Client: The target is exodeoxyribonuclease III, a bacterial DNA repair enzyme. What is the site like?

Consultant: It is mostly loops, rich in lysine and arginine, with several aromatic side chains among them. Every structure and binding effect we discuss is predicted by computation, not measured.

Client: Here is the target sequence: MKVAKTPIFISGARLSKKEPILFARWIDSDPSKSLGYRMRIATWNVNGLRARLDFVRAWLIEREPDVVGMQELKVQDADFPHELFTELGYEVVTHGQKSWNGVAIASRLPISVTDRGLPGQEDFGARLISAQVEHLNFTTVYCPNGKDIDHDDFPRKLAWYDTLIDYWSSRRDANEQAVLCGDFNIVPTALDSWQGEQADGHVFHSVEERERFARLMDCGLVDLYRAQHPDEQAFSWWDYRGGAFHRGQGLRIDFMLGSPSVRERLLDTRIDRDFRKKKEGLTASDHAPVITELA

And here is the starting minibinder, 78 residues long: SITEADEMDELNNYVKQFGDLEVSDDYELSEDELETSKELDLAVKLAKSGDPEDMKKAAAIYKAFMKRKHGYTDDDFE

Predicted complex (target, then binder):
């Protein structure tokens, strides 16, 4: 239990006849817990799961998410280390491949896979997994990097995004609680780059990429971080080189996107910068987790 | 599996995307962060030299980085 301070202990053992319900909420002094049932969801590009086993374990113990989407596993399904997660009460569904890419959803709530991969994009790698977690459709993606504007992967990235847009729009119920999260490898606005407008037109910052991100959002998705923090310059990724993290030289490319009904549940969202830092001899991913609290 | 062509592609794209970042000798870096920064700086410098032998050295350095930072083993290559 993450804590609120325990107030005077008359509440749990000595409920007042006057205010039993209010007293119970007062004992649990964390305001987010007093708002009813709470769900913690997260997304994290782990940049090679085998290099992060103990780091991921520490994060799961300390943050206790209910559901997390992970990207860049770099391990095939047969070799996925389920024991790390099951020891902590998580079931994991995976869509991985050897050496490259790979996505998974870990949940301590009942989970059932609904889709693996985008139709027609099988040759571009294991990049999407979708699952039902209670009333929530939870989809996580590792969108193609694209490499560079002139690279052969760039037009493949754009085509992959066109497919994602079609996938998302064709499978939606207007009242559905749905999350699309992951590493999008797109910098939506100048606010999302440490270089501001000076990076416009480069890979991640191109008109072609941003148009596709905008079309995806037009399918009824809300960028939950940006909705809650409209003017904040914040990043989810920093190069390992040159002290980029310490200098604030980053990009925001990891998103928690929610349907309107998920947006209505939003209590808090944050970039977990503490888990971009070294921990007791463990090497961090170059991405930070993005954590979201839902009512 | 990761081929030699894949290794070179990863190096070249890293150089294009991030090779112009200013390098700093920042004592606030952990030993691992400093080692990684110096390793990648050397790979970038060698890759930009135009010397084919330096490119081979850069690729070897970058492969070692990939193994250490991404968790690759020899089984992931070829």
């Amino acid at each position: 239990m993450k804590v609120a301070k325990t107030p005077i202990f008359i509440s749990g053992a000595r409920l007042s006849k006057k205010e039993p319900i209010l007293f119970a909420r007062w004992i649990d002094s964390d305001p987010s817990k007093s708002l009813g049932y709470r769900m913690r969801i997260a997304t994290w590009n782990v940049n090679g799961l085998r290099a992060r086993l103990d780091f991921v374990r520490a994060w799961l113990i300390e943050r206790e998410p209910d559901v997390v989407g992970m990207q860049e596993l770099k391990v095939q399904d047969a070799d996925f280390p389920h024991e790390l997660f099951t020891e902590l009460g998580y079931e994991v569904v995976t869509h991985g491949q050897k050496s490259w890419n790979g996505v998974a959803i870990a949940s301590r709530l009942p989970i059932s896979v609904t889709d693996r991969g985008l139709p027609g994009q099988e040759d571009f790698g294991a990049r999407l997994i979708s699952a039902q977690v209670e009333h929530l459709n939870f989809t996580t993606v590792y969108c193609p990097n694209g490499k560079d504007i002139d690279h052969d992967d760039f037009p493949r990235k754009l085509a992959w995004y066109d497919t994602l847009i079609d996938y998302w729009s064709s499978r939606r119920d207007a009242n559905e609680q749905a999350v699309l999260c992951g590493d999008f490898n797109i910098v939506p606005t100048a606010l999302d780059s440490w270089q501001g407008e000076q990076a416009d037109g480069h890979v991640f910052h191109s008109v072609e990429e941003r148009e596709r991100f905008a079309r995806l959002m037009d399918c009824g998705l809300v960028d939950l971080y940006r909705a809650q923090h409209p003017d904040e310059q914040a990043f989810s990724w920093w190069d390992y080189r040159g002290g980029a993290f310490h200098r604030g030289q980053g990009l925001r490319i990891d998103f928690m996107l929610g349907s309107p009904s998920v947006r209505e549940r939003l209590l808090d969202t944050r970039i977990d910068r503490d888990f971009r830092k070294k921990k007791e001899g463990l090497t961090a991913s170059d991405h930070a987790p993005v954590i979201t609290e839902l009512a | 599996s990761i081929t030699e062509a894949d290794e070179m592609d990863e190096l070249n794209n890293y150089v294009k995307q991030f090779g112009d970042l200013e390098v700093s000798d920042d004592y606030e870096l952990s030993e691992d962060e400093l080692e990684t920064s110096k390793e990648l700086d050397l790979a970038v410098k060698l890759a930009k030299s135009g010397d084919p032998e330096d490119m081979k050295k850069a690729a070897a350095i970058y492969k070692a980085f990939m193994k250490r930072k991404h968790g690759y083993t020899d089984d992931d290559f070829e």

What happens with D to W at binder positions 9 and 41 together?

Consultant: D9, in helix 1, forms a salt bridge with target K147 and a hydrogen bond with H151. D41, in helix 2, pairs with target R241. The variant is predicted to weaken binding greatly, and no reliable bound arrangement emerges. Trading complementary charges for bulky rings probably costs it, though neither substitution can be blamed alone. The starting design remains the current lead.

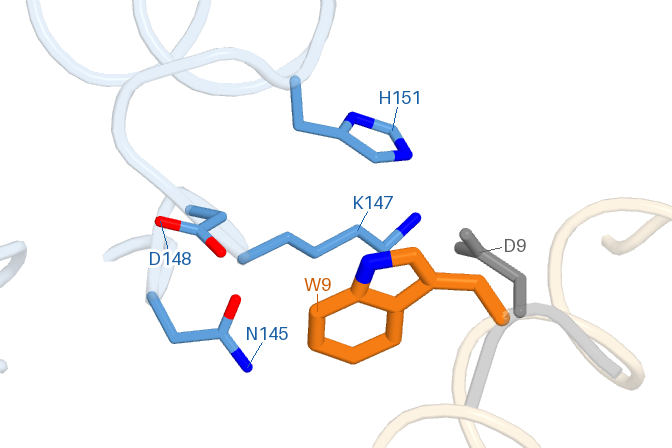
D to W at position 9 near target N145, K147, D148 and H151, with the old side chain gray, the new one orange and target residues blue. These views use one predicted model apiece and draw its polar contacts as dashes; the text follows the consensus of the predictions, so the two can differ.

Client: What about E to G at position 28?

Consultant: E28 is a loop residue with no lasting target contact. Predicted binding is about the same, so E stays. Glycine makes no contact either, while binder V23 settles against target R241 and binder L21 leaves target D239.

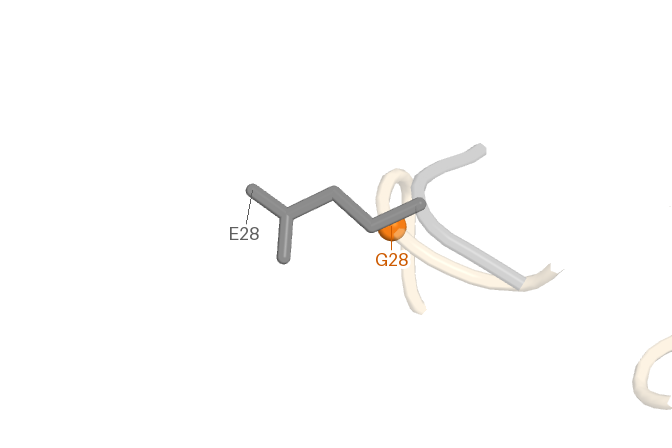
E to G at position 28, with no target residue close enough to draw.

Client: And V to T at position 23 with H to Q at position 70?

Consultant: Loop residue V23 only grazes target R241 and R247. H70, in helix 3, hydrogen bonds to target N47 and K74. The pair outperforms in silico and becomes the current lead. T23 rests against target R241 and G242, while Q70 keeps only the K74 bond. A snugger loop may explain the gain, but the two effects cannot be separated.

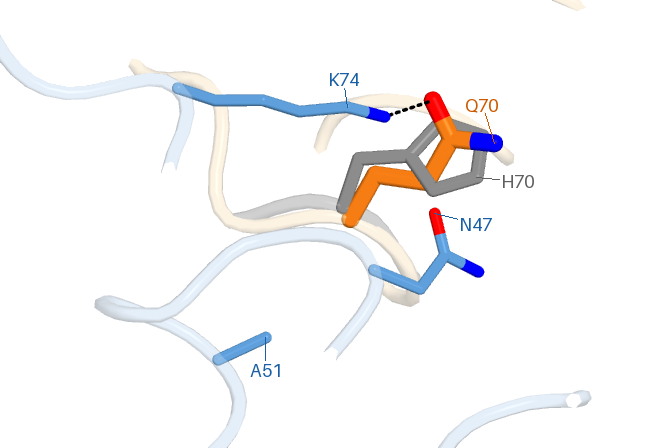
H to Q at position 70, with target N47, A51 and K74.

Client: How does Y to A at position 72 fare?

Consultant: Y72, in the binder's tail, lies against target K74 and S99 and hydrogen bonds to the S99 backbone. The substitution is expected to hurt badly and is dropped. Alanine holds no steady contact, and despite some new packing along helix 1, binder I2 and D6 leave target W100. The ring probably anchors this side of the interface.

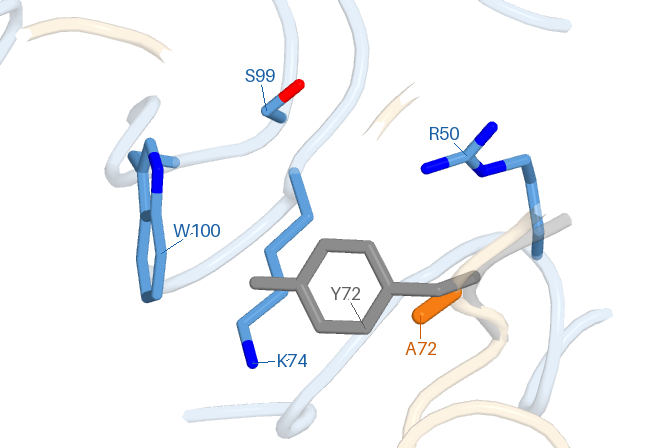
Y to A at position 72, with target R50, K74, S99 and W100.

Client: And next door, T to V at position 73?

Consultant: T73 only brushes target R50. The variant underperforms heavily in silico, so T stays. Valine still brushes R50, but binder I2 and D6 again lose target W100 as new backbone bonds form elsewhere. The local contacts don't explain so large a loss; perhaps the hydroxyl helps shape the tail.

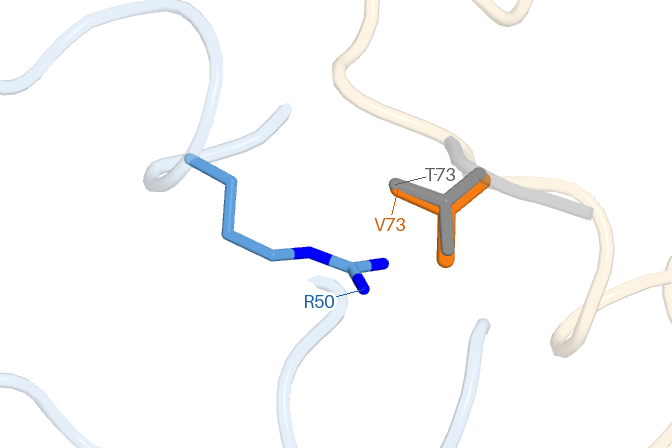
T to V at position 73, with target R50.

Client: What does L to R at position 21 do?

Consultant: L21, in the loop after helix 1, sits against target W194 and D239. Arginine is predicted to strengthen binding and joins the current lead. It keeps W194, forms a salt bridge with D239, and hydrogen bonds to target Q249 and the R241 backbone. Its own backbone also bonds to R241. A better fit here seems to outweigh the nearby positive charge of R241.

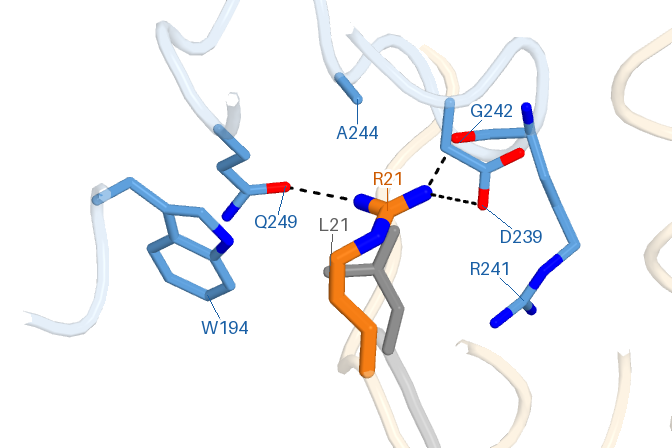
L to R at position 21, with target W194, D239, R241 and Q249.

Client: How about N to S at position 13?

Consultant: N13, in helix 1, leans on target K147. Serine is expected to help and is carried forward. It touches the same lysine, so the contacts offer no clear explanation. A smaller side chain may simply fit more easily there.

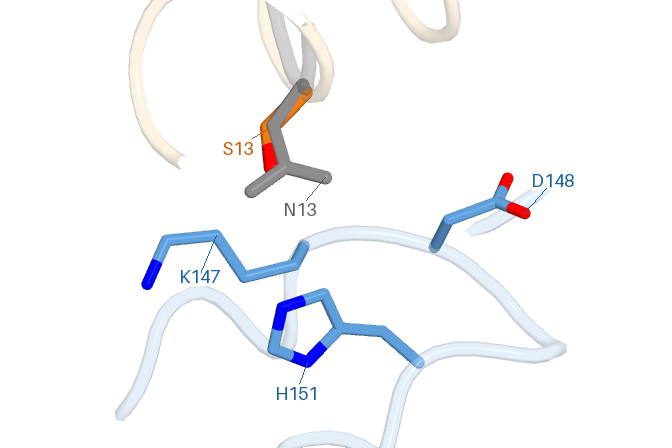
N to S at position 13, with target K147, D148 and H151.

Client: And L to E at position 42?

Consultant: L42, in helix 2, has no stable contact with the target. The variant performs about equally in silico and is not kept. Glutamate finds no partner either, which may be why its charge adds nothing. Binder R21 loses the bond from its backbone to target R241.

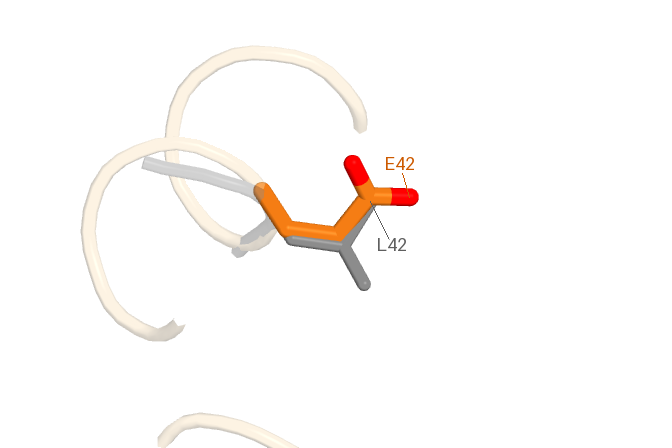
L to E at position 42, with no target residue close enough to draw.

Client: What comes of E to D at position 22?

Consultant: Loop residue E22 lightly touches target R247 and Q249. Predicted binding hardly moves, and the current lead stands. The D22 backbone bonds to R247, but binder Y27, S30 and K69 each lose some packing, possibly cancelling the gain.

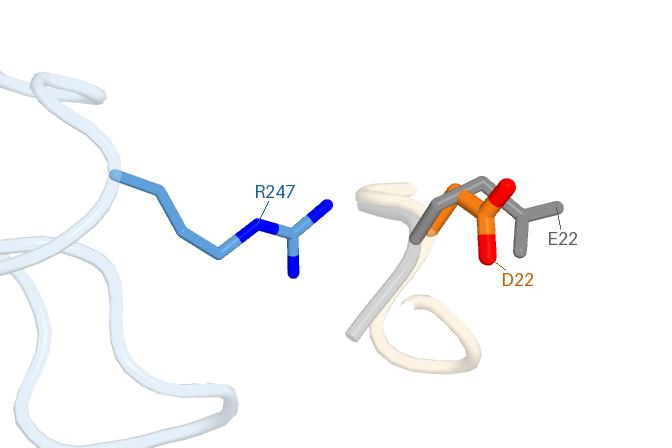
E to D at position 22, with target R247.

Client: What about D to Y at position 26 with K to N at position 69?

Consultant: Loop residue D26 has no steady target partner. K69, in helix 3, lies against target Y240 and T283, and its backbone bonds to target R52. The pair is expected to hurt severely and is discarded. No dependable placement on the target emerges. Asparagine may be too short to replace lysine's packing, although the tyrosine could also contribute.

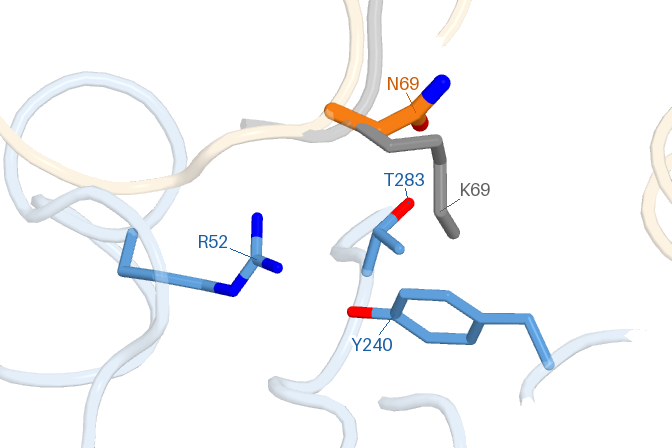
K to N at position 69, laid onto the earlier design's pose, with target R52, Y240 and T283.

Client: And E to D at position 31?

Consultant: E31, in helix 2, makes no persistent target contact. The substitution is expected to be neutral, so E stays. Aspartate is likewise unengaged. Binder E33 gains packing on target H246 while binder S30 loses target K278, plausibly an even trade.

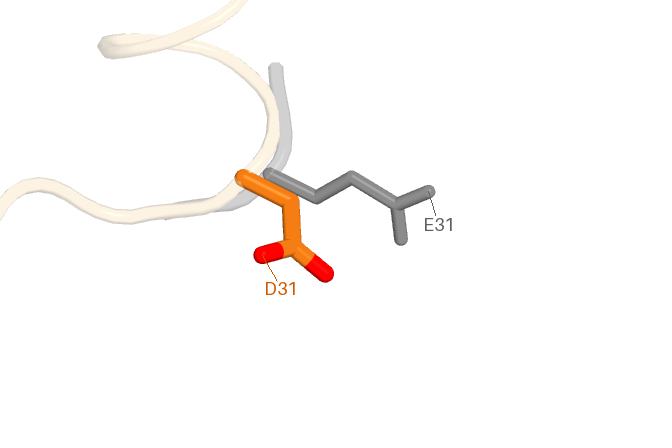
E to D at position 31, with no target residue close enough to draw.

Client: How does S to D at position 30 do?

Consultant: S30 rests on target K278 from the loop before helix 2. The variant roughly matches the current lead in silico and is not adopted. D30 does form a salt bridge with K278, but such pairs often gain little when water competes for both charges.

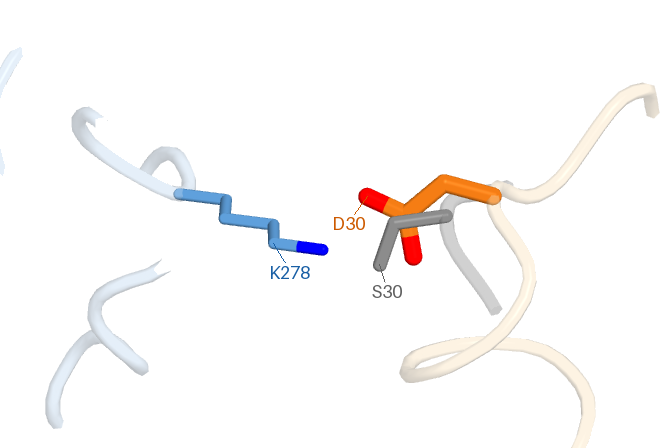
S to D at position 30, with target K278.

Client: What about D to F at position 25 with K to N at position 69?

Consultant: Loop residue D25 has no regular target contact, while K69 engages target R52, Y240 and T283. This variant is predicted to weaken binding sharply and is set aside. Its placement is too uncertain to read contacts from. Suspicion falls on N69, shared with the earlier pair, but no variant tests it alone.

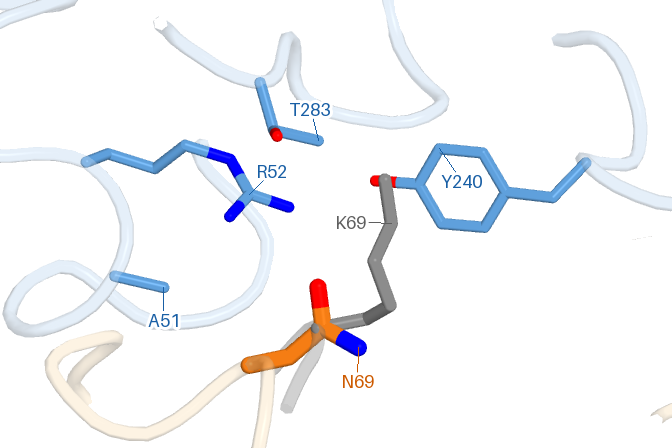
K to N at position 69, laid onto the earlier design's pose, with target A51, R52, Y240 and T283.

Client: And E to G at position 28, now on the current lead?

Consultant: Here E28 just grazes target H246. Again the expected effect is negligible, and E stays. Glycine has no steady contact, and the binder's R21 backbone loses its bond to target R241. The glutamate appears dispensable.

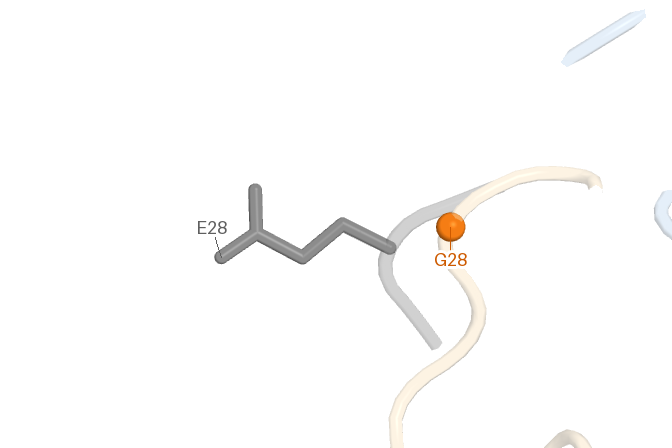
E to G at position 28, with no target residue near enough to show.

Client: What does Q to L at position 70 do?

Consultant: Q70 hydrogen bonds to target K74. Modelled binding stays about level, so Q is retained. Leucine only skims target K74 and neighbours such as N47, R52 and Y240, which suggests that the hydrogen bond is not essential.

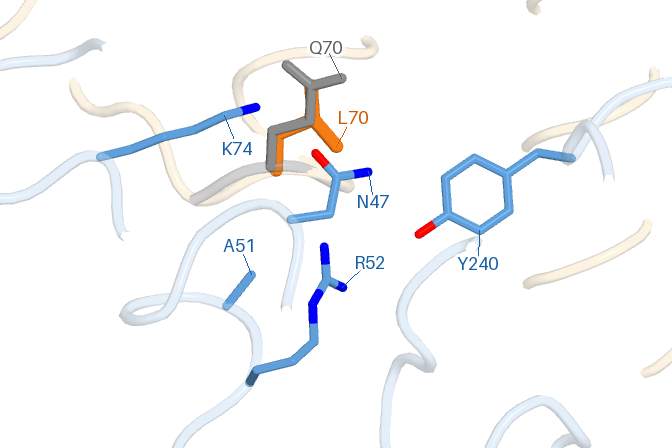
Q to L at position 70, with target N47, A51, R52, K74 and Y240.

Client: And R to I at position 21?

Consultant: R21 engages target W194, D239, R241 and Q249. Isoleucine performs comparably in silico, and R stays. I21 loses the salt bridge but keeps the W194 packing and its backbone bond to R241. So arginine's earlier advantage over leucine probably isn't just charge. Loop shape may matter, and isoleucine also avoids repulsion from target R241 and R247.

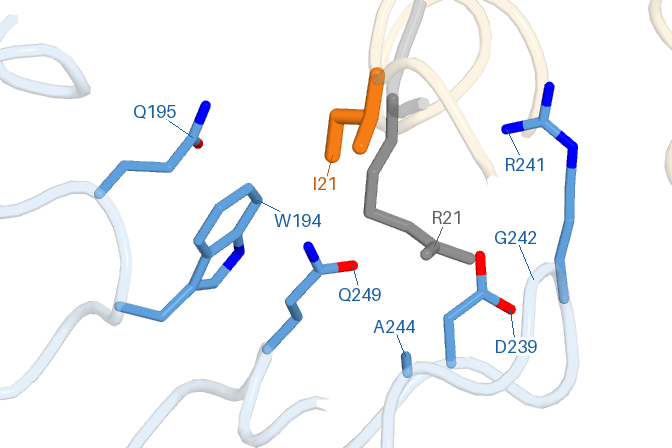
R to I at position 21, with target W194, D239, R241 and Q249.

Client: How about S to Q at position 37?

Consultant: S37, in helix 2, tucks against target R241 and bonds to the G242 backbone. The variant underperforms by a wide margin in silico and is dropped. Glutamine keeps that bond, but the binder shifts. Despite new contacts nearby, binder I2, D6 and D9 lose interactions with target S99, W100 and K147, respectively. The longer side chain probably lacks room.

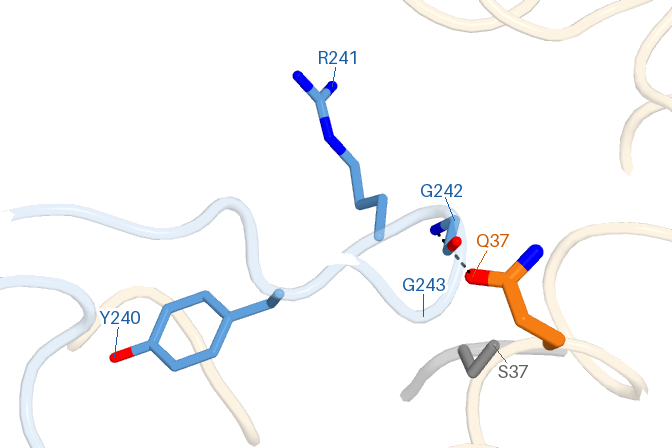
S to Q at position 37, with target Y240, R241, G242 and G243.

Client: Which design comes out best overall?

Consultant: The one combining V to T at position 23, H to Q at position 70, L to R at position 21 and N to S at position 13. It far outperforms the start in silico, with a confidently predicted interface. Its sequence is: SITEADEMDELNSYVKQFGDRETSDDYELSEDELETSKELDLAVKLAKSGDPEDMKKAAAIYKAFMKRKQGYTDDDFE

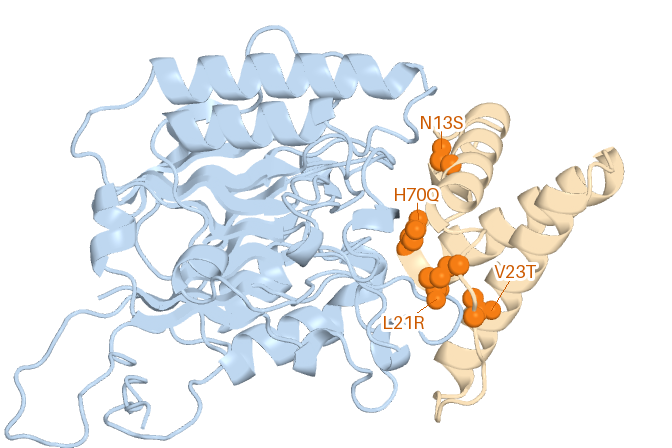
The whole final complex, with the target pale blue, the binder pale orange and side chains that differ from the start as orange spheres.

Client: So what does this target want from a binder?

Consultant: The predictions favor acidic side chains facing its positive charges: binder D9 and E10 at target K147, D41 at target R241, and D75 and D76 at target K98 and R50. Extra acids at binder positions 30 and 42 bring no clear gain. Aromatic rings supply packing, with binder F18 on target F204 and W237, F65 on target Y240, and Y72 on target K74 and S99. Many of these roles rest on modelled contacts alone.

Within the binder, the predictions also favor serine at 13, arginine or isoleucine at 21 against target W194, and threonine at 23 together with glutamine or leucine at 70. They argue against lengthening S37 to glutamine, removing the Y72 ring or replacing T73 with valine. From paired substitutions only, they also favor keeping the long lysine at 69 and avoiding tryptophan in place of the acids at 9 and 41.